# An antibody Fv against a DUF2218 domain-containing protein

The target is a DUF2218 domain-containing protein from Actinomycetes: MATDAPARYAKQLGSHLGRRLTVVNEDSATRILFDGGECRLVCGDNALHMYASGSSEEVLDRIEDVVGRHLERFGARAGLVVNWVR

The starting Fv is: VH: QVQLQQSGAELMKPGASVKISCKATGYSSTYYFIAWVKQRPGHGLEWIGEIYFANGKINYNEKFKGKATFTADTSSNTAYMQLSSLTSEDSAVYYCARVGTFLEKDFYWGQGTTLTVSS VL: DIQMTQTTSSLSASLGDRVTISCRASQDVVGELNWYQQKPDGTVKLLIYYDKNLQSGVPSRFSGSGSGTDYSLTISNLEQEDIATYFCQQDYGNTDTFGGGTKLEIK

The site is largely helical. Target L17, L21, F34, I63 and V66 form a hydrophobic patch, accompanied by basic R19, R20, R62, R69 and R73, along with H16, D65, H70 and F74.

All structures and outcomes here are computed rather than measured, with each replacement judged from a predicted complex. Numbering is sequential along each chain. Each variant is built on the template, meaning the best design so far.

## Heavy-chain L103F with light-chain E32R and Y92R

Heavy-chain L103 rests against target F34, R62 and I63. Light-chain E32 hydrogen-bonds to target H16 and H70, and light-chain Y92 leans on the same H16. Together, the replacements are predicted to harm binding. No reliable pose emerges, though adding arginines against a basic surface is a plausible cause.

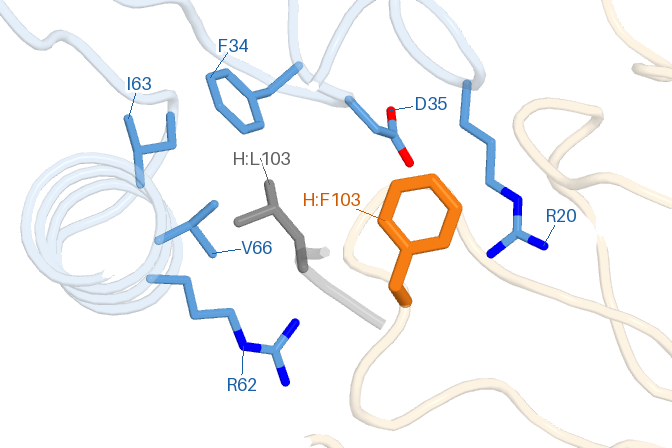
Heavy-chain L103F overlaid on the template's pose, with the old side chain gray, the new one orange, and target R20, F34, D35, R62, I63 and V66 blue. Only one of the repeated predictions is pictured each time, with dashes for its possible hydrogen bonds; the discussion ignores those that don't recur across predictions.

## Heavy-chain Y31F

Heavy-chain Y31 lies against target D35. With phenylalanine here, predicted affinity stays about level, and the template is kept. The ring makes the same contact, so the hydroxyl seems dispensable.

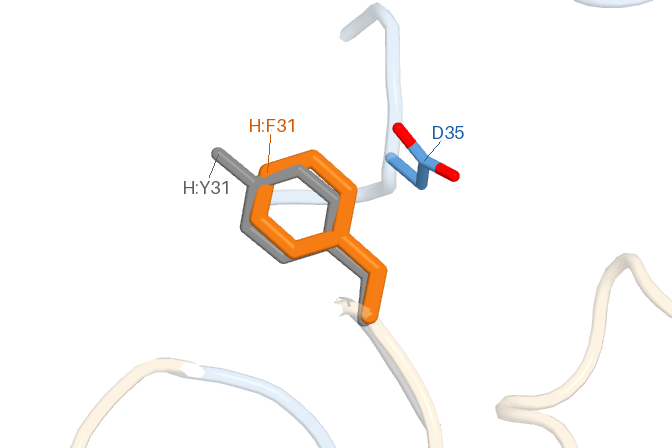
Heavy-chain Y31F beside target D35.

## Heavy-chain F33L and F102D with light-chain Y92F

Heavy-chain F33 contacts target R20, heavy-chain F102 covers target L17, L21, V66 and H70, and light-chain Y92 meets target H16. The prediction for this variant is weakened binding. It cannot be placed with confidence. Burying aspartate in the hydrophobic patch would probably be costly, but that replacement is not tested alone.

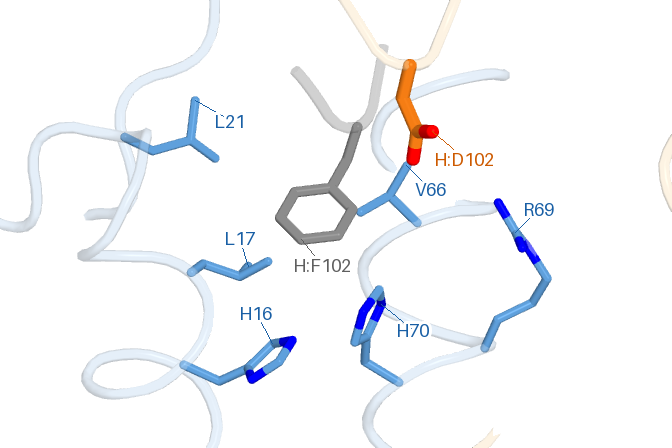
Heavy-chain F102D overlaid on the template's pose, with target H16, L17, L21, V66, R69 and H70.

## Light-chain Y50A

Light-chain Y50 lies against target R69. The alanine variant is modelled as about as good a binder as the template and is not adopted. Alanine makes no lasting contact, but light-chain Y92 gains a backbone hydrogen bond to target H16 and contact with F74, which may compensate.

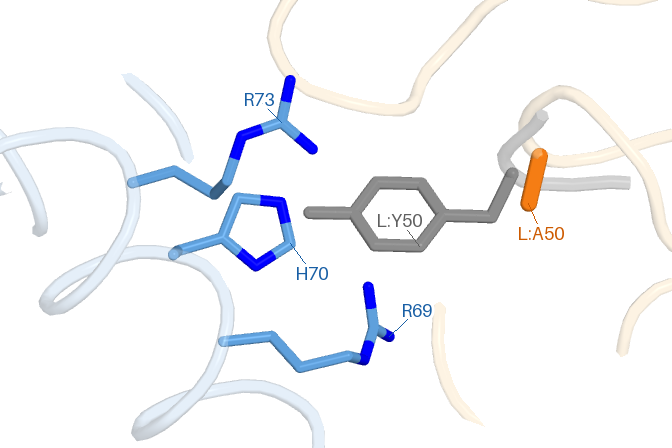
Light-chain Y50A with target R69, H70 and R73.

## Light-chain D51S

Light-chain D51 forms a salt bridge with target R73. Computed binding is essentially unaltered by serine, so aspartate stays. The bridge disappears, and heavy-chain F102 shifts from target L17 and H70 toward F34 and I63. This interface apparently absorbs the loss by rearranging.

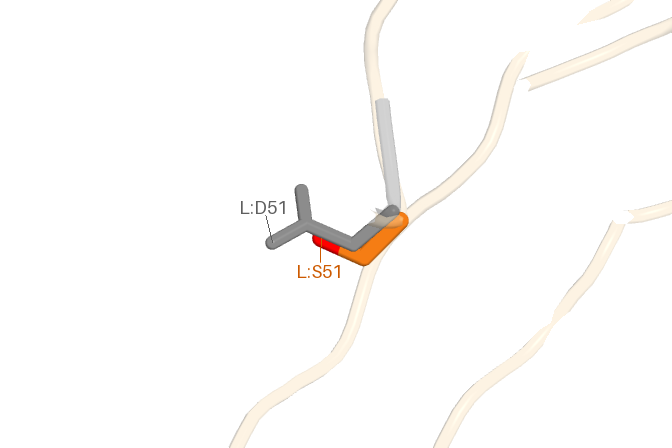
Light-chain D51S, with the old binder overlaid on the new pose and no target residue near enough to draw.

## Light-chain N53Y

Light-chain N53, in CDR-L2, has no stable contact with the target. Tyrosine here is predicted to benefit binding greatly, and this variant becomes the template.

The tyrosine lies against target R62 and hydrogen-bonds to D65. Neighboring light-chain K52 gains a salt bridge to that same aspartate, and heavy-chain V99 meets target R20. The longer side chain probably spans a gap that asparagine cannot, offering a flat face to the arginine and a hydroxyl to the carboxylate.

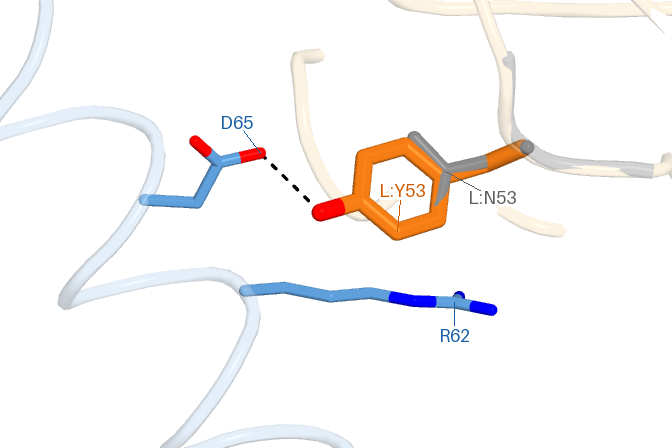
Light-chain N53Y with target R62 and D65, the old binder overlaid on the new pose.

## Heavy-chain G100P with light-chain Y50R and N94K

Light-chain Y50 now lies across target V66, R69 and H70. Heavy-chain G100 only grazes target R20, as light-chain N94 does target R19. Predicted affinity falls sharply for this variant.

The new arginine merely brushes target V66 and R69, the proline and lysine remain marginal, and light-chain E32 loses its hydrogen bond to target H16. Lost aromatic packing, added positive charge and a constrained CDR-H3 could each contribute.

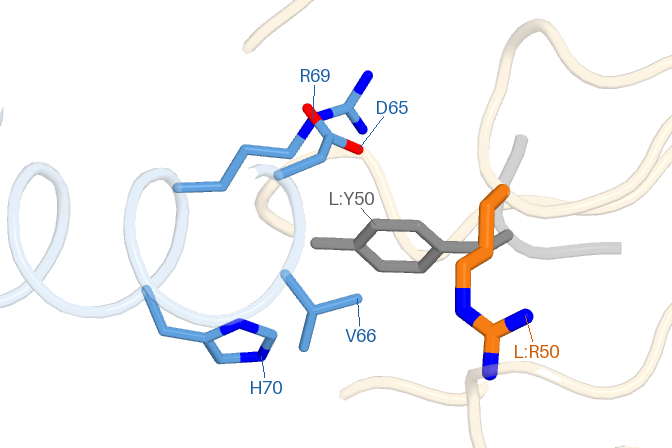
Light-chain Y50R with target D65, V66, R69 and H70.

## Light-chain G31N

Light-chain G31, in CDR-L1, makes only glancing contact with target R69. With asparagine, the prediction is greatly weakened binding.

The new side chain presses against target R69 and hydrogen-bonds to it, but light-chain D51 loses the salt bridge it makes to that arginine in this template. Light-chain Y50 also leaves target H70, and heavy-chain T101 leaves target L21. The new bond seems to cost more than it supplies.

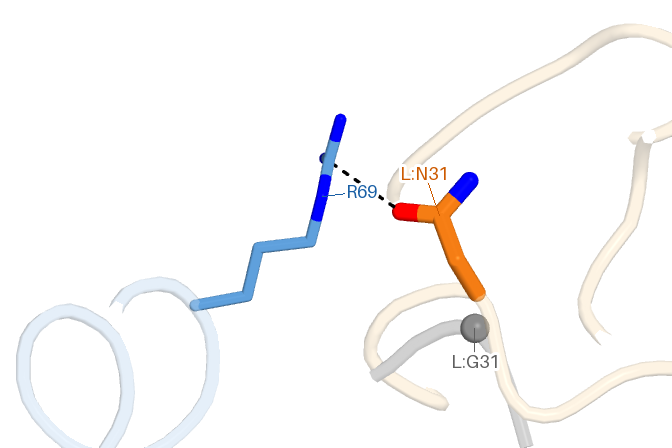
Light-chain G31N beside target R69.

## Heavy-chain F102I

Heavy-chain F102, in CDR-H3, sits on target L17, L21 and V66. The isoleucine variant is predicted to be a better binder and becomes the template.

Isoleucine keeps target L21 and V66 and exchanges L17 for F34, while heavy-chain L103 gains target V66. A smaller, branched hydrophobe may let the loop settle more snugly into the patch.

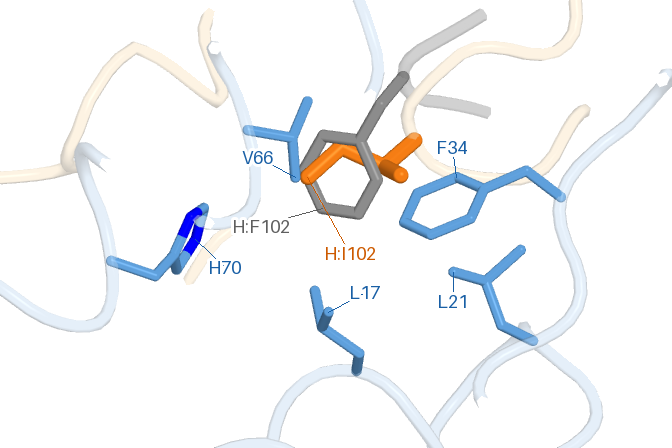
Heavy-chain F102I with target L17, L21, F34, V66 and H70.

## Light-chain G31N on the heavy-chain I102 template

Light-chain G31 still only skims target R69. Computed binding is weaker with asparagine. Again it hydrogen-bonds to that arginine while the salt bridge from light-chain D51 disappears, suggesting that the two compete. This time light-chain Y50 also loses target R69.

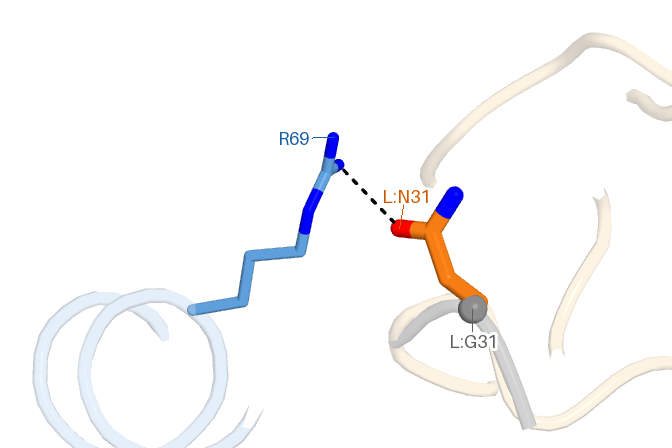
Light-chain G31N with target R69.

## Heavy-chain T101A with light-chain V30A and Y92F

Heavy-chain T101 contacts target R20 and L21, light-chain V30 contacts target R69, H70 and R73, and light-chain Y92 touches target H16. The combination is predicted to benefit binding, and all three replacements enter the template.

Heavy-chain A101 keeps the threonine's contacts, and light-chain A30 gives up only target R69. Light-chain F92 now reaches target H70, R73 and F74 as well as H16. Light-chain Q27 and the backbone of light-chain D28 gain hydrogen bonds to target R73, and heavy-chain I102 picks up target L17. Trimming these side chains may allow a closer fit, though no single replacement can take the credit.

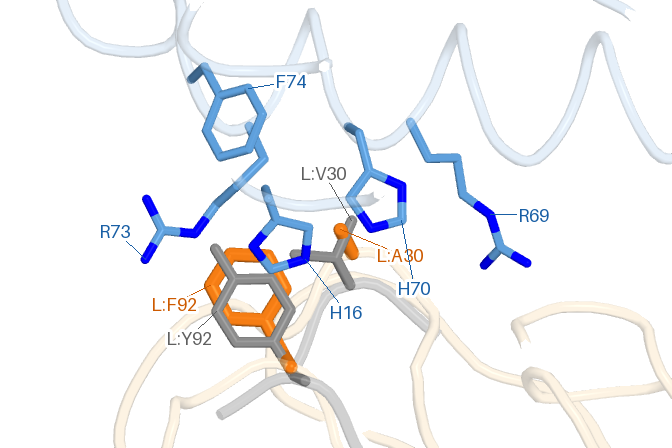
Light-chain Y92F and V30A with target H16, R69, H70, R73 and F74.

## Heavy-chain E104T

Heavy-chain E104 sits in CDR-H3 without a persistent target contact. With threonine, predicted affinity stays about level, and the template stands. Threonine finds no partner either, which probably explains the tolerance.

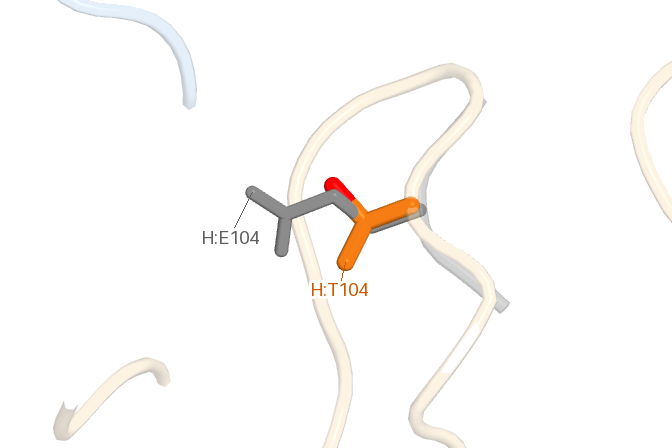
Heavy-chain E104T, with no target residue near enough to draw.

## Light-chain D28Y

Light-chain D28 rests against target R73 and hydrogen-bonds to it through the backbone. The prediction for tyrosine is much weaker binding.

Both contacts survive, but light-chain Q27 loses its hydrogen bond to target R73. Removing a negative charge beside the arginine may also matter, as the contacts alone hardly explain so large a drop.

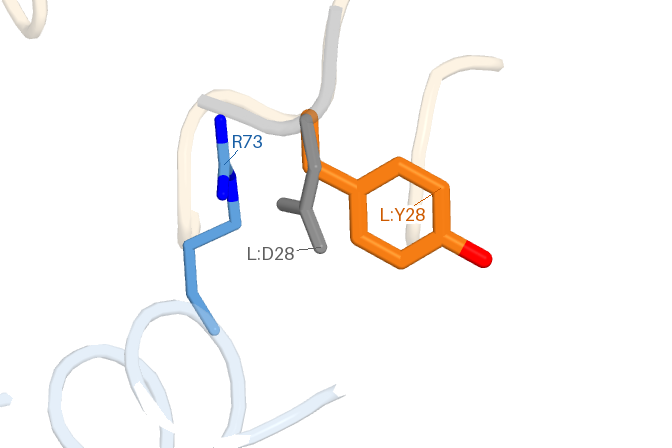
Light-chain D28Y beside target R73.

## Light-chain N94T

Light-chain N94, in CDR-L3, just brushes target R19. The threonine variant is expected to bind about as well as the template and is not carried forward. Its contact is equally slight, so this position seems peripheral.

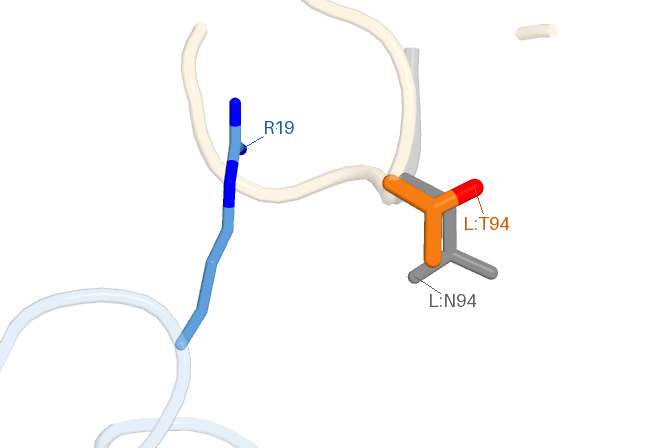
Light-chain N94T beside target R19.

## Heavy-chain F33W with light-chain G31N and D96E

Heavy-chain F33 lies against target R20, light-chain G31 grazes target R69, and light-chain D96 forms salt bridges with target R19 and R20. This variant is modelled as a worse binder than the template.

Tryptophan keeps the contact with target R20, but glutamate bridges only to that arginine, and light-chain D91 loses its own bridge to it. Asparagine once more engages target R69 as light-chain D51 lets go. The disrupted salt bridges are a likely cause, although the replacements' effects cannot be separated.

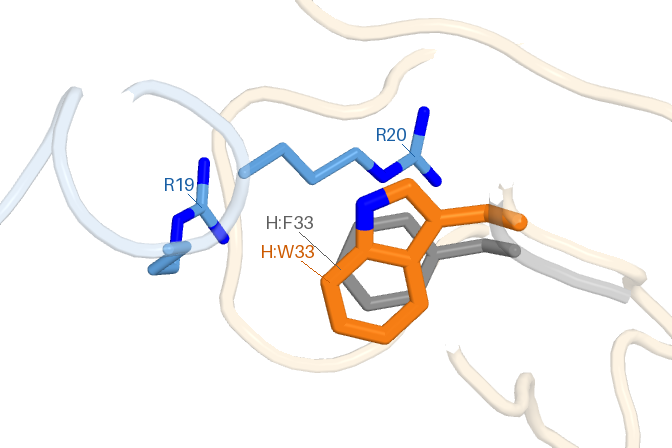
Heavy-chain F33W with target R19 and R20.

## The resulting design

The best design carries heavy-chain T101A and F102I with light-chain V30A, N53Y and Y92F. Its interface is confidently modelled, and its predicted binding is far better than that of the starting Fv.

Its sequence is: VH: QVQLQQSGAELMKPGASVKISCKATGYSSTYYFIAWVKQRPGHGLEWIGEIYFANGKINYNEKFKGKATFTADTSSNTAYMQLSSLTSEDSAVYYCARVGAILEKDFYWGQGTTLTVSS VL: DIQMTQTTSSLSASLGDRVTISCRASQDVAGELNWYQQKPDGTVKLLIYYDKYLQSGVPSRFSGSGSGTDYSLTISNLEQEDIATYFCQQDFGNTDTFGGGTKLEIK

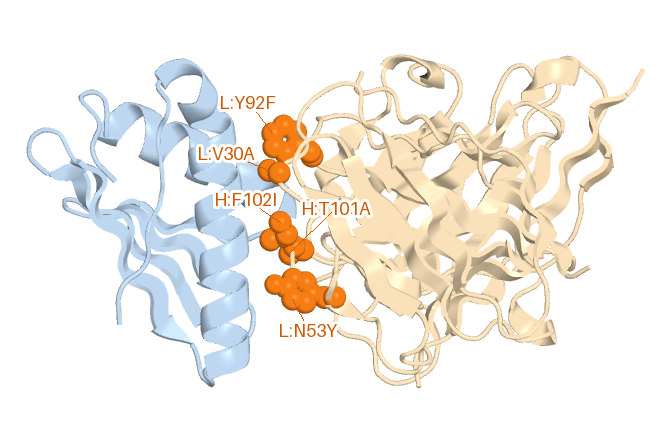
The final complex, with the target pale blue, the binder pale orange and the side chains that differ from the start as orange spheres.

## What this target wants from a binder

On the hydrophobic patch, the predictions favor aliphatic side chains from CDR-H3: heavy-chain I102, preferred over phenylalanine, alongside heavy-chain L103. They strongly favor light-chain Y53, which engages target R62 and D65. Small side chains at heavy-chain 101 and light-chain 30 are favored as a set with light-chain F92.

The target's arginines are met by acids in the preferred model. Heavy-chain E50 and light-chain D91 and D96 gather around target R19 and R20, light-chain D51 pairs with target R69, and light-chain D28 lies beside target R73. Light-chain E32 hydrogen-bonds to target H16 and H70.

Heavy-chain 31 and 104 and light-chain 94 tolerate the single replacements tried. So do light-chain 50 and 51 in the starting Fv, though their contacts change later. The predictions argue against asparagine in place of light-chain G31, tyrosine in place of light-chain D28, and combinations that add positive charge near the target's arginines or put a carboxylate into its hydrophobic patch.